The starting design is a nanobody set against a bacterial dTTP/UTP pyrophosphatase, which it meets mainly through its CDR2 and CDR3 loops and part of its framework. All structures and binding outcomes here are computed predictions, not measurements.

Target sequence: MSKANLENHHPGEDRDLDTSQTKDTRFREEGSRKKPLILASASPRRIELLKQIGIVPDDVIPADIDETPLKGELPRDLALRLSREKALAVSKENSESFILAADTVVETGRSVLDKTVNEGQARAALAKLSGKRHRVYGGITLVKPDGRTISRLCTTHVQFKRLSAADTEAYIASKEWDGKAGGYAIQGLAAGYIKFIRGSYSNVVGLSLYDTMKILDGAGYKPG

Starting nanobody: QVQLVESGGGLVQAGGSLRLSCAASGYTDSISWMGWFRQAPGKEREGVAAMYVSVGTALYADSVKGRFTISRDKGKNTVYLQMDSLKPEDTATYYCAARPGVPYRDRKFQWGQGTQVTVSS

Co-folded model of the target and the binder:
């Protein structure tokens, strides 16, 4: 007897379960009817962080939005707003999907320490952080397949030791500051300059994994 | 529709290197994910390495991390798998795979025909 059309699912002979030829969840295969998860961020650190908790986005689609702060906007409100705007921007062309976005804002005193893209900016950021405590705000927003959103803010306090001139030159030479909010990456040399963290380490890296798991669980996202 | 053509397989001694290529053609604008799977005789197909096309970030199976490197030629929709420090257990048929992005309704993997890699002791 010739085999029936592949569109025919015959539970008795062909398991009707979504049995993929790949068992590793890091490489999801076709046949899943689960709503996809899109990460609306280009950050390699956020991709790696999600991997730590067994989440591999179906797509990564960086949002392209105006990140200029509003007049009088508090740094914590900026982080939340940008995370929301990034998720909504990506959701416009990706209906019926979970869209996860995040934004990291570093605040010292009353000023925001933007991403640093040259040595002068990095030196200025380190000078402001040296011997002081600062805050890292992580805004996280999920757009659900039905279009509703869930947002959370993670606040983490970080204290740098006073940096010597040698410390500063070593850090500048490392280039780890390039493209980082606050001018540093905790997953490298700067870890040796940090005396104290109160809050979420993963938030300082780029995405609070605790808050992310809570949001995804509460929204009914099932990994794998 | 996307067509995937693998090349670069062959026989190599343990400890050696090979570089696989996968060229995508056809309606390639839809591709958001490209990667490599392998299947040894009598075993299930397993993921080896993959890349998110939009950002170039790579993922690796634990068994190949540090030995294999996936890379991409942006202009040609070609991904490569550099395989170093090859072991007999890497012997398998290697398949290139690509997946359309979320906006497309049919997100099934598109598969190449496979290329044989044999690592002799």
């Amino acid at each position: 007897m010739s085999k029936a059309n592949l569109e025919n699912h015959h539970p008795g002979e062909d398991r009707d379960l979504d049995t993929s030829q790949t068992k590793d969840t890091r490489f999801r295969e076709e046949g899943s009817r689960k709503k996809p998860l899109i990460l609306a961020s280009a950050s390699p650190r956020r991709i790696e962080l999600l991997k730590q908790i067994g989440i591999v986005p179906d797509d990564v689609i960086p949002a392209d939005i105006d990140e200029t702060p509003l007049k009088g906007e508090l740094p914590r409100d900026l982080a939340l707003r940008l995370s929301r705007e990034k998720a909504l921007a990506v959701s416009k062309e990706n209906s019926e999907s979970f869209i996860l976005a995040a934004d990291t804002v570093v605040e010292t005193g009353r000023s925001v320490l933007d991403k640093t893209v040259n040595e002068g900016q990095a030196r200025a950021a380190l000078a402001k952080l040296s011997g002081k405590r600062h805050r890292v705000y992580g805004g996280i927003t999920l757009v659900k397949p039905d279009g509703r959103t869930i947002s959370r803010l993670c606040t983490t306090h970080v204290q740098f030791k006073r940096l010597s001139a040698a410390d500063t030159e070593a850090y500048i030479a490392s280039k780890e500051w390039d493209g980082k909010a606050g001018g540093y990456a905790i997953q490298g040399l700067a870890a040796g300059y940090i005396k104290f963290i109160r809050g979420s380490y993963s938030n300082v890296v780029g995405l609070s994994l605790y808050d992310t798991m809570k949001i995804l669980d509460g929204a009914g996202y099932k990994p794998g | 529709q996307v067509q995937l053509v693998e090349s670069g397989g062959g026989l190599v001694q343990a400890g050696g290197s090979l570089r696989l290529s996968c060229a995508a053609s056809g309606y390639t604008d839809s591709i958001s994910w490209m990667g490599w799977f392998r299947q040894a005789p009598g075993k299930e197909r397993e993921g080896v390495a993959a890349m998110y096309v939009s950002v170039g970030t790579a993922l690796y199976a634990d068994s190949v991390k540090g030995r294999f490197t996936i890379s991409r030629d942006k202009g040609k929709n070609t991904v490569y798998l550099q395989m170093d420090s090859l072991k007999p257990e890497d012997t398998a048929t290697y398949y290139c795979a690509a997946r359309p992005g979320v906006p497309y309704r049919d997100r099934k993997f598109q598969w190449g025909q496979g290329t044989q890699v044999t690592v002799s002791s």

Numbering is sequential along each chain, and residues are the binder's unless assigned to the target. Tyr52, Ser54 and Val55 of CDR2, with Arg99 and Val102 of CDR3, gather around the target's Pro57 to Pro62 segment, which includes a short strand. Trp33, Phe37 and Ala50 lie against target Phe27.

What does Leu59→Gln do in CDR2, where the leucine grazes target Arg26, Phe27, Lys51 and Val56?

Prediction: The candidate ranks about the same and is set aside. Gln59 rests against target Arg26 in a shifted pose. The leucine's light contacts apparently offer little to lose.

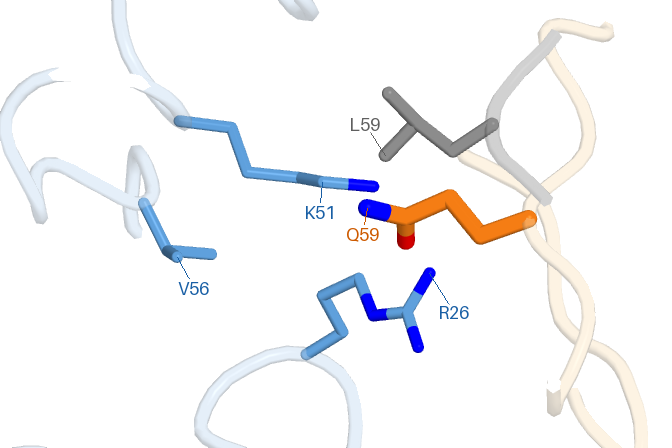
Leu59→Gln near target Arg26, Lys51 and Val56, with the old side chain gray, the new one orange and target residues blue. Dashes in these pictures mark polar contacts in a single prediction; the discussion ignores those that don't recur across predictions.

What follows from pairing Trp33→Leu in CDR1 with Val102→Pro in CDR3? Trp33 touches target Phe27, while Val102 lies against target Pro36, Ile38 and Asp59, making a backbone hydrogen bond to that aspartate.

Prediction: Predicted affinity holds roughly level, and neither substitution is kept. Leu33 has no stable contact. Pro102 retains the packing but, lacking a backbone NH, loses the hydrogen bond. New contacts, including Ser32 against target Asp59, may compensate.

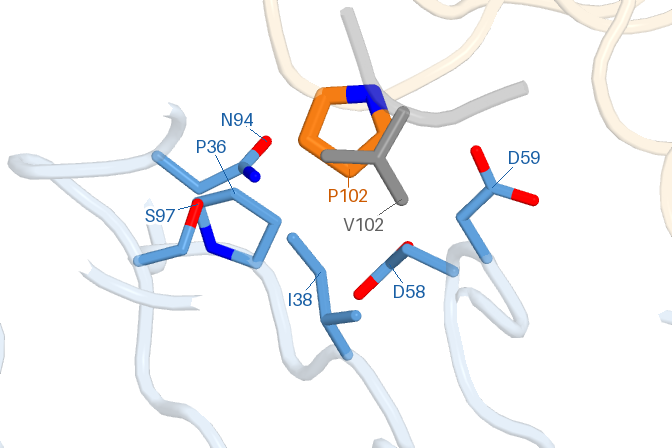
Val102→Pro among target Pro36, Ile38, Asp58 and Asp59.

What if Trp33→Leu comes with Arg105→Pro instead? Trp33 leans on target Phe27, and Arg105 in CDR3 has no regular partner.

Prediction: The modelled interface improves, and this becomes the working design. Leu33 again lacks a stable contact, Pro105 skims target Arg33, and the binder shifts so that Leu59 meets target Ile47. Proline may help shape the loop, but neither substitution is tested alone, so the credit belongs to the pair.

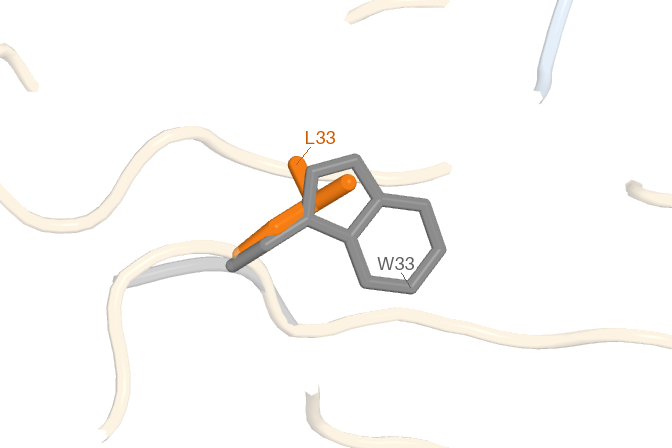
Trp33→Leu, with the old binder overlaid on the new pose and no target residue close enough to draw.

How does Lys108→Arg fare at a CDR3 position with no lasting target contact?

Prediction: The ranking hardly moves, so Lys108 stays. Arg108 only brushes target Gly31, and exchanging positive side chains at the periphery probably matters little.

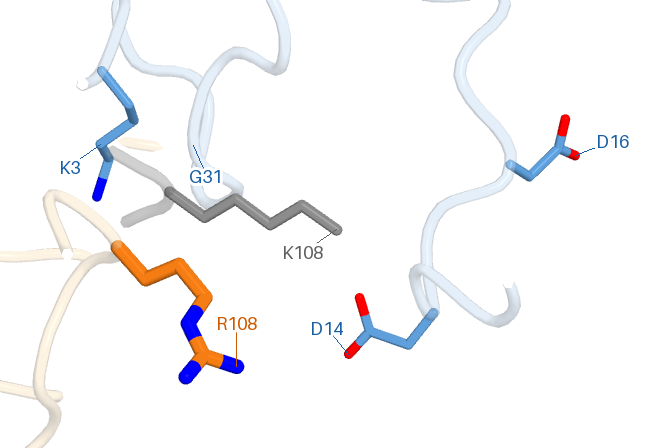
Lys108→Arg with target Lys3, Asp14, Asp16 and Gly31.

What happens with Val102→Ala, where valine contacts target Pro36, Ile38 and Asp59?

Prediction: The candidate is predicted to bind about as well, and Val102 remains. Alanine stops packing against target Asp59 but keeps the backbone hydrogen bond to it and both hydrophobic contacts. This patch seems to accept several small nonpolar residues.

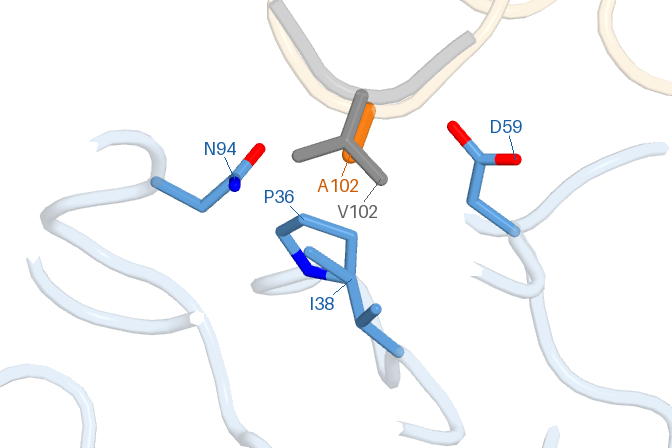
Val102→Ala beside target Pro36, Ile38 and Asp59, with the old binder overlaid on the new pose.

What is the effect of Arg99→Thr in CDR3? The arginine lies along target Asp58 and hydrogen-bonds to the backbone of target Pro57 and Asp58.

Prediction: Predicted affinity falls, and Arg99 is retained. Thr99 makes no persistent contact, probably because it is too short to reach the backbone carbonyls available to arginine.

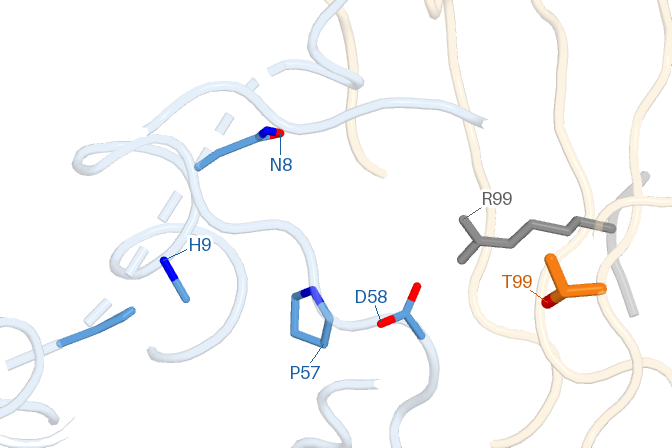
Arg99→Thr near target Pro57 and Asp58.

Does Val55→Ile matter in CDR2, where valine sits against target Ala42, Val60 and Pro62?

Prediction: There is no clear predicted gain or loss, and the working design stands. Isoleucine touches the same residues, so its extra carbon seems to add little. The shifted pose also gives Arg99 a salt bridge to target Asp58, without evident benefit.

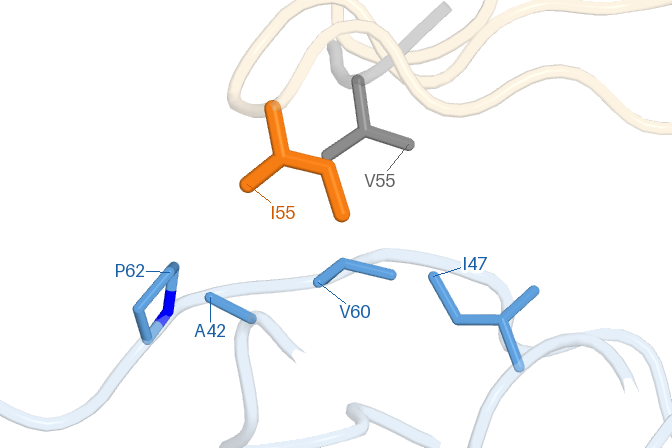
Val55→Ile with target Ala42, Ile47, Val60 and Pro62.

What comes of Pro103→Lys, at a CDR3 position without a consistent target partner?

Prediction: This candidate ranks better and is carried forward. Lys103 has no stable contact either, but the pose shifts and framework Asp62 forms a salt bridge with target Lys51. The benefit may be indirect, perhaps through a change in loop shape.

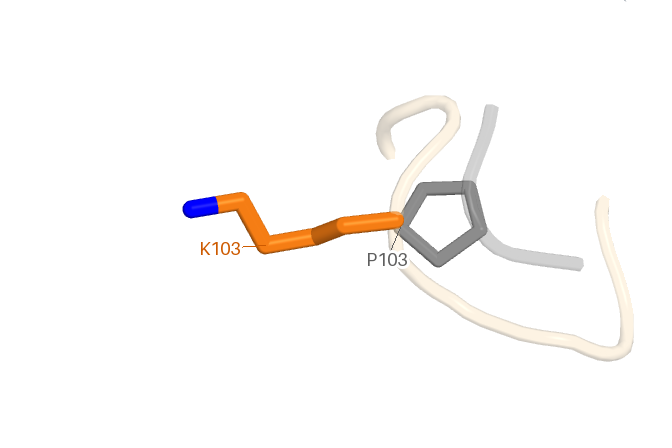
Pro103→Lys, with no target residue near enough to show.

How does the interface respond to Tyr52→Trp in CDR2? Tyrosine contacts target Ile47, Pro57, Asp59 and Val60 and hydrogen-bonds to the backbone of target Pro57.

Prediction: The result is a predicted loss, so Tyr52 stays. Tryptophan keeps those neighbours and adds target Val56, but the hydrogen bond disappears. A larger ring apparently cannot replace a well-placed hydroxyl.

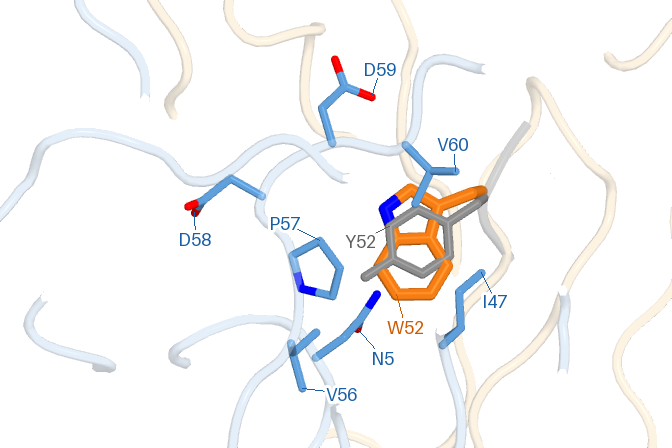
Tyr52→Trp among target Ile47, Val56, Pro57, Asp59 and Val60, with the old binder overlaid on the new pose.

What do Leu59→Phe and Lys108→Arg do together? Leu59 now rests on Ile47 and Lys51 of a target helix, while Lys108 has no firm contact.

Prediction: The modelled interface deteriorates, and both are dropped. Phe59 lies against target Arg26 and Phe27 instead, and Arg108 grazes target Glu29. Tyr60 loses its backbone hydrogen bond to target Lys51, and Asp62 its salt bridge to the same residue. Since Lys108→Arg alone made little difference earlier, the likelier cause is the bulky ring drawing this region off the helix.

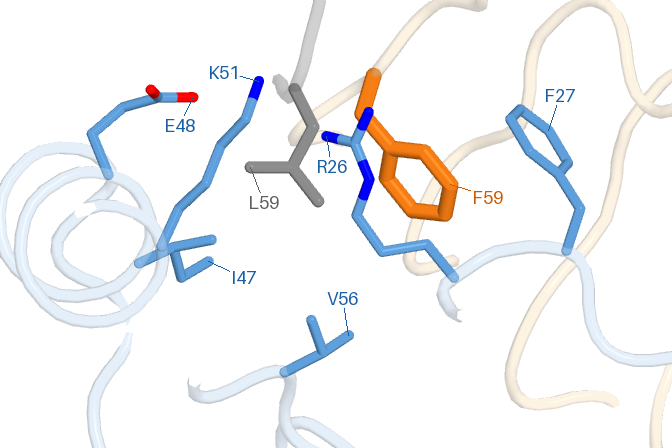
Leu59→Phe with target Arg26, Phe27, Ile47 and Lys51.

Where does Arg107→Pro lead, given that this CDR3 arginine forms a salt bridge with target Asp58?

Prediction: Predicted affinity rises, and Pro107 joins the working design. It has no lasting contact itself, but in the new pose target Asp59 gains a hydrogen bond from Ser32 and a salt bridge from Arg99. Proline may restrain the loop in a shape that favors these interactions.

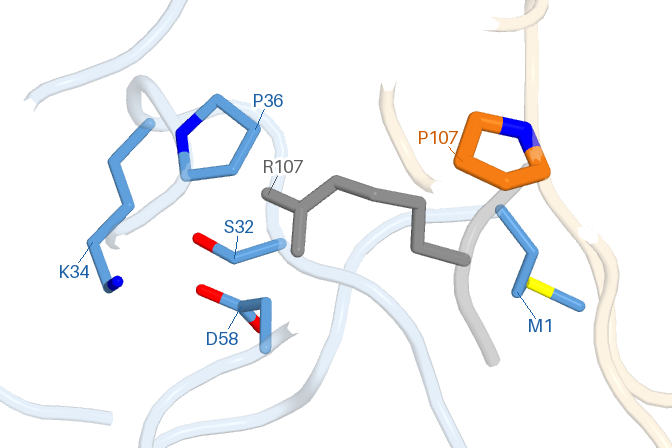
Arg107→Pro near target Lys34, Pro36 and Asp58.

What about Gly101→Lys in CDR3, where glycine lightly touches target Asp59?

Prediction: The candidate is predicted to bind far worse and is discarded. Lys101 only skims target Asp59 despite their opposite charges, and the salt bridges from Arg99 to target Asp59 and from Lys65 to target Glu48 are lost. The loop may need glycine's small size or unusual backbone angles.

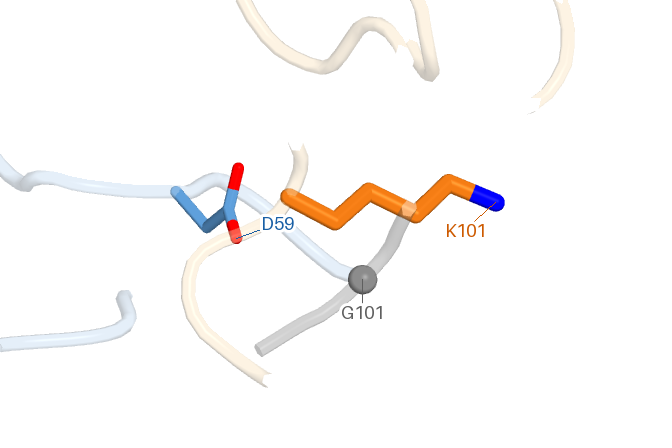
Gly101→Lys beside target Asp59.

How do Asp106→Tyr and Pro107→Met fare, when neither existing CDR3 residue steadily contacts the target?

Prediction: The pair ranks worse and is not adopted. Tyr106 packs against target Glu30 and Met107 makes a backbone-to-backbone hydrogen bond with it, but a salt bridge that Lys103 has by now formed with target Glu93 breaks. The loop may be pulled from a more favorable position, though the two effects cannot be separated.

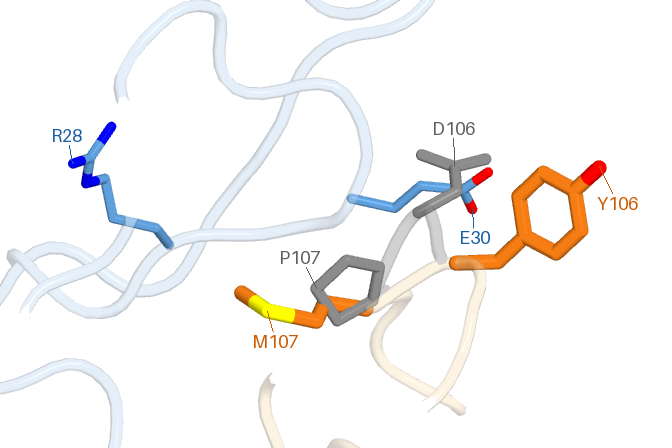
Asp106→Tyr and Pro107→Met near target Arg28 and Glu30, with the old binder overlaid on the new pose.

Does Ala58→Gly make a difference in CDR2, where alanine just reaches target Glu48?

Prediction: Predicted binding is essentially unchanged, and Ala58 stays. Glycine makes the same faint contact, suggesting that the methyl group contributes little.

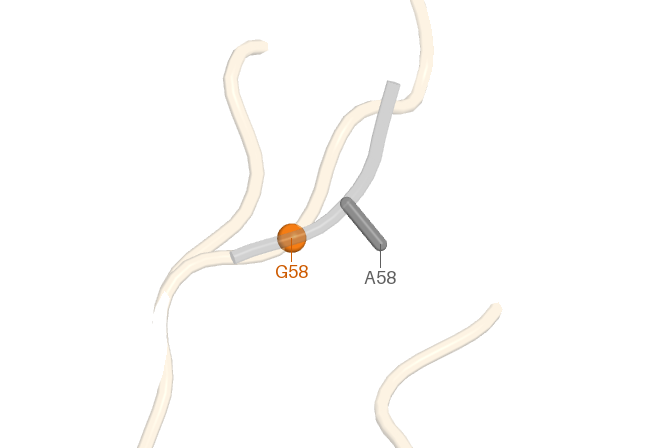
Ala58→Gly, with no target residue within drawing distance.

What results from Thr57→Ile in CDR2 plus Asp106→Asn in CDR3? Thr57 sits on Pro44 and Ile47 of the target helix, and Asp106 has no regular partner.

Prediction: The candidate ranks about level with the working design and does not replace it. Ile57 covers the same residues, and Asn106 remains unengaged. Threonine may already supply the packing this spot can use.

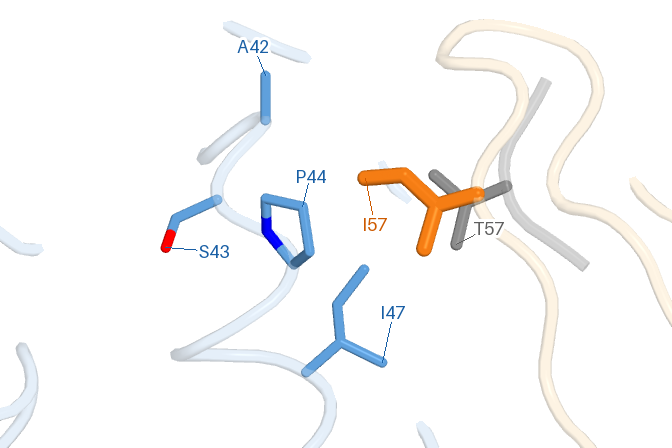
Thr57→Ile with target Ala42, Ser43, Pro44 and Ile47.

The best design overall carries Trp33→Leu, Pro103→Lys, Arg105→Pro and Arg107→Pro. It is predicted to bind far better than the start, and its interface is modelled with confidence.

Final nanobody: QVQLVESGGGLVQAGGSLRLSCAASGYTDSISLMGWFRQAPGKEREGVAAMYVSVGTALYADSVKGRFTISRDKGKNTVYLQMDSLKPEDTATYYCAARPGVKYPDPKFQWGQGTQVTVSS

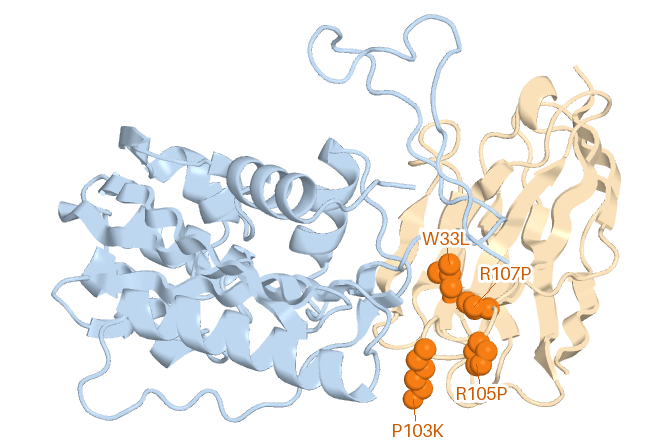
The whole final complex, with the target pale blue, the binder pale orange and side chains that differ from the start as orange spheres.

The predictions favor a binder that grips the target's Pro57 to Val60 stretch through polar interactions. Tyr52, Ser54 and Arg99 hydrogen-bond to its backbone, while Ser32, Arg99 and the backbone of Val102 converge on target Asp59. That calls for a hydroxyl-bearing ring at binder position 52 and a long, positive side chain at 99. Modest side chains at 55, 57 and 102 supply the surrounding hydrophobic packing, with some freedom of choice, and Lys65 and Lys103 pair with target Glu48 and Glu93.

The favored substitutions all make little or no direct contact when introduced, which suggests that loop shape and pose deserve as much attention as the contacts themselves. The predictions support keeping the prolines at 105 and 107, and avoiding lysine in place of Gly101, a short residue at 99, tryptophan at 52 and probably phenylalanine at 59. They also discourage reaching for the target's Arg26 to Glu30 region at the expense of established salt bridges.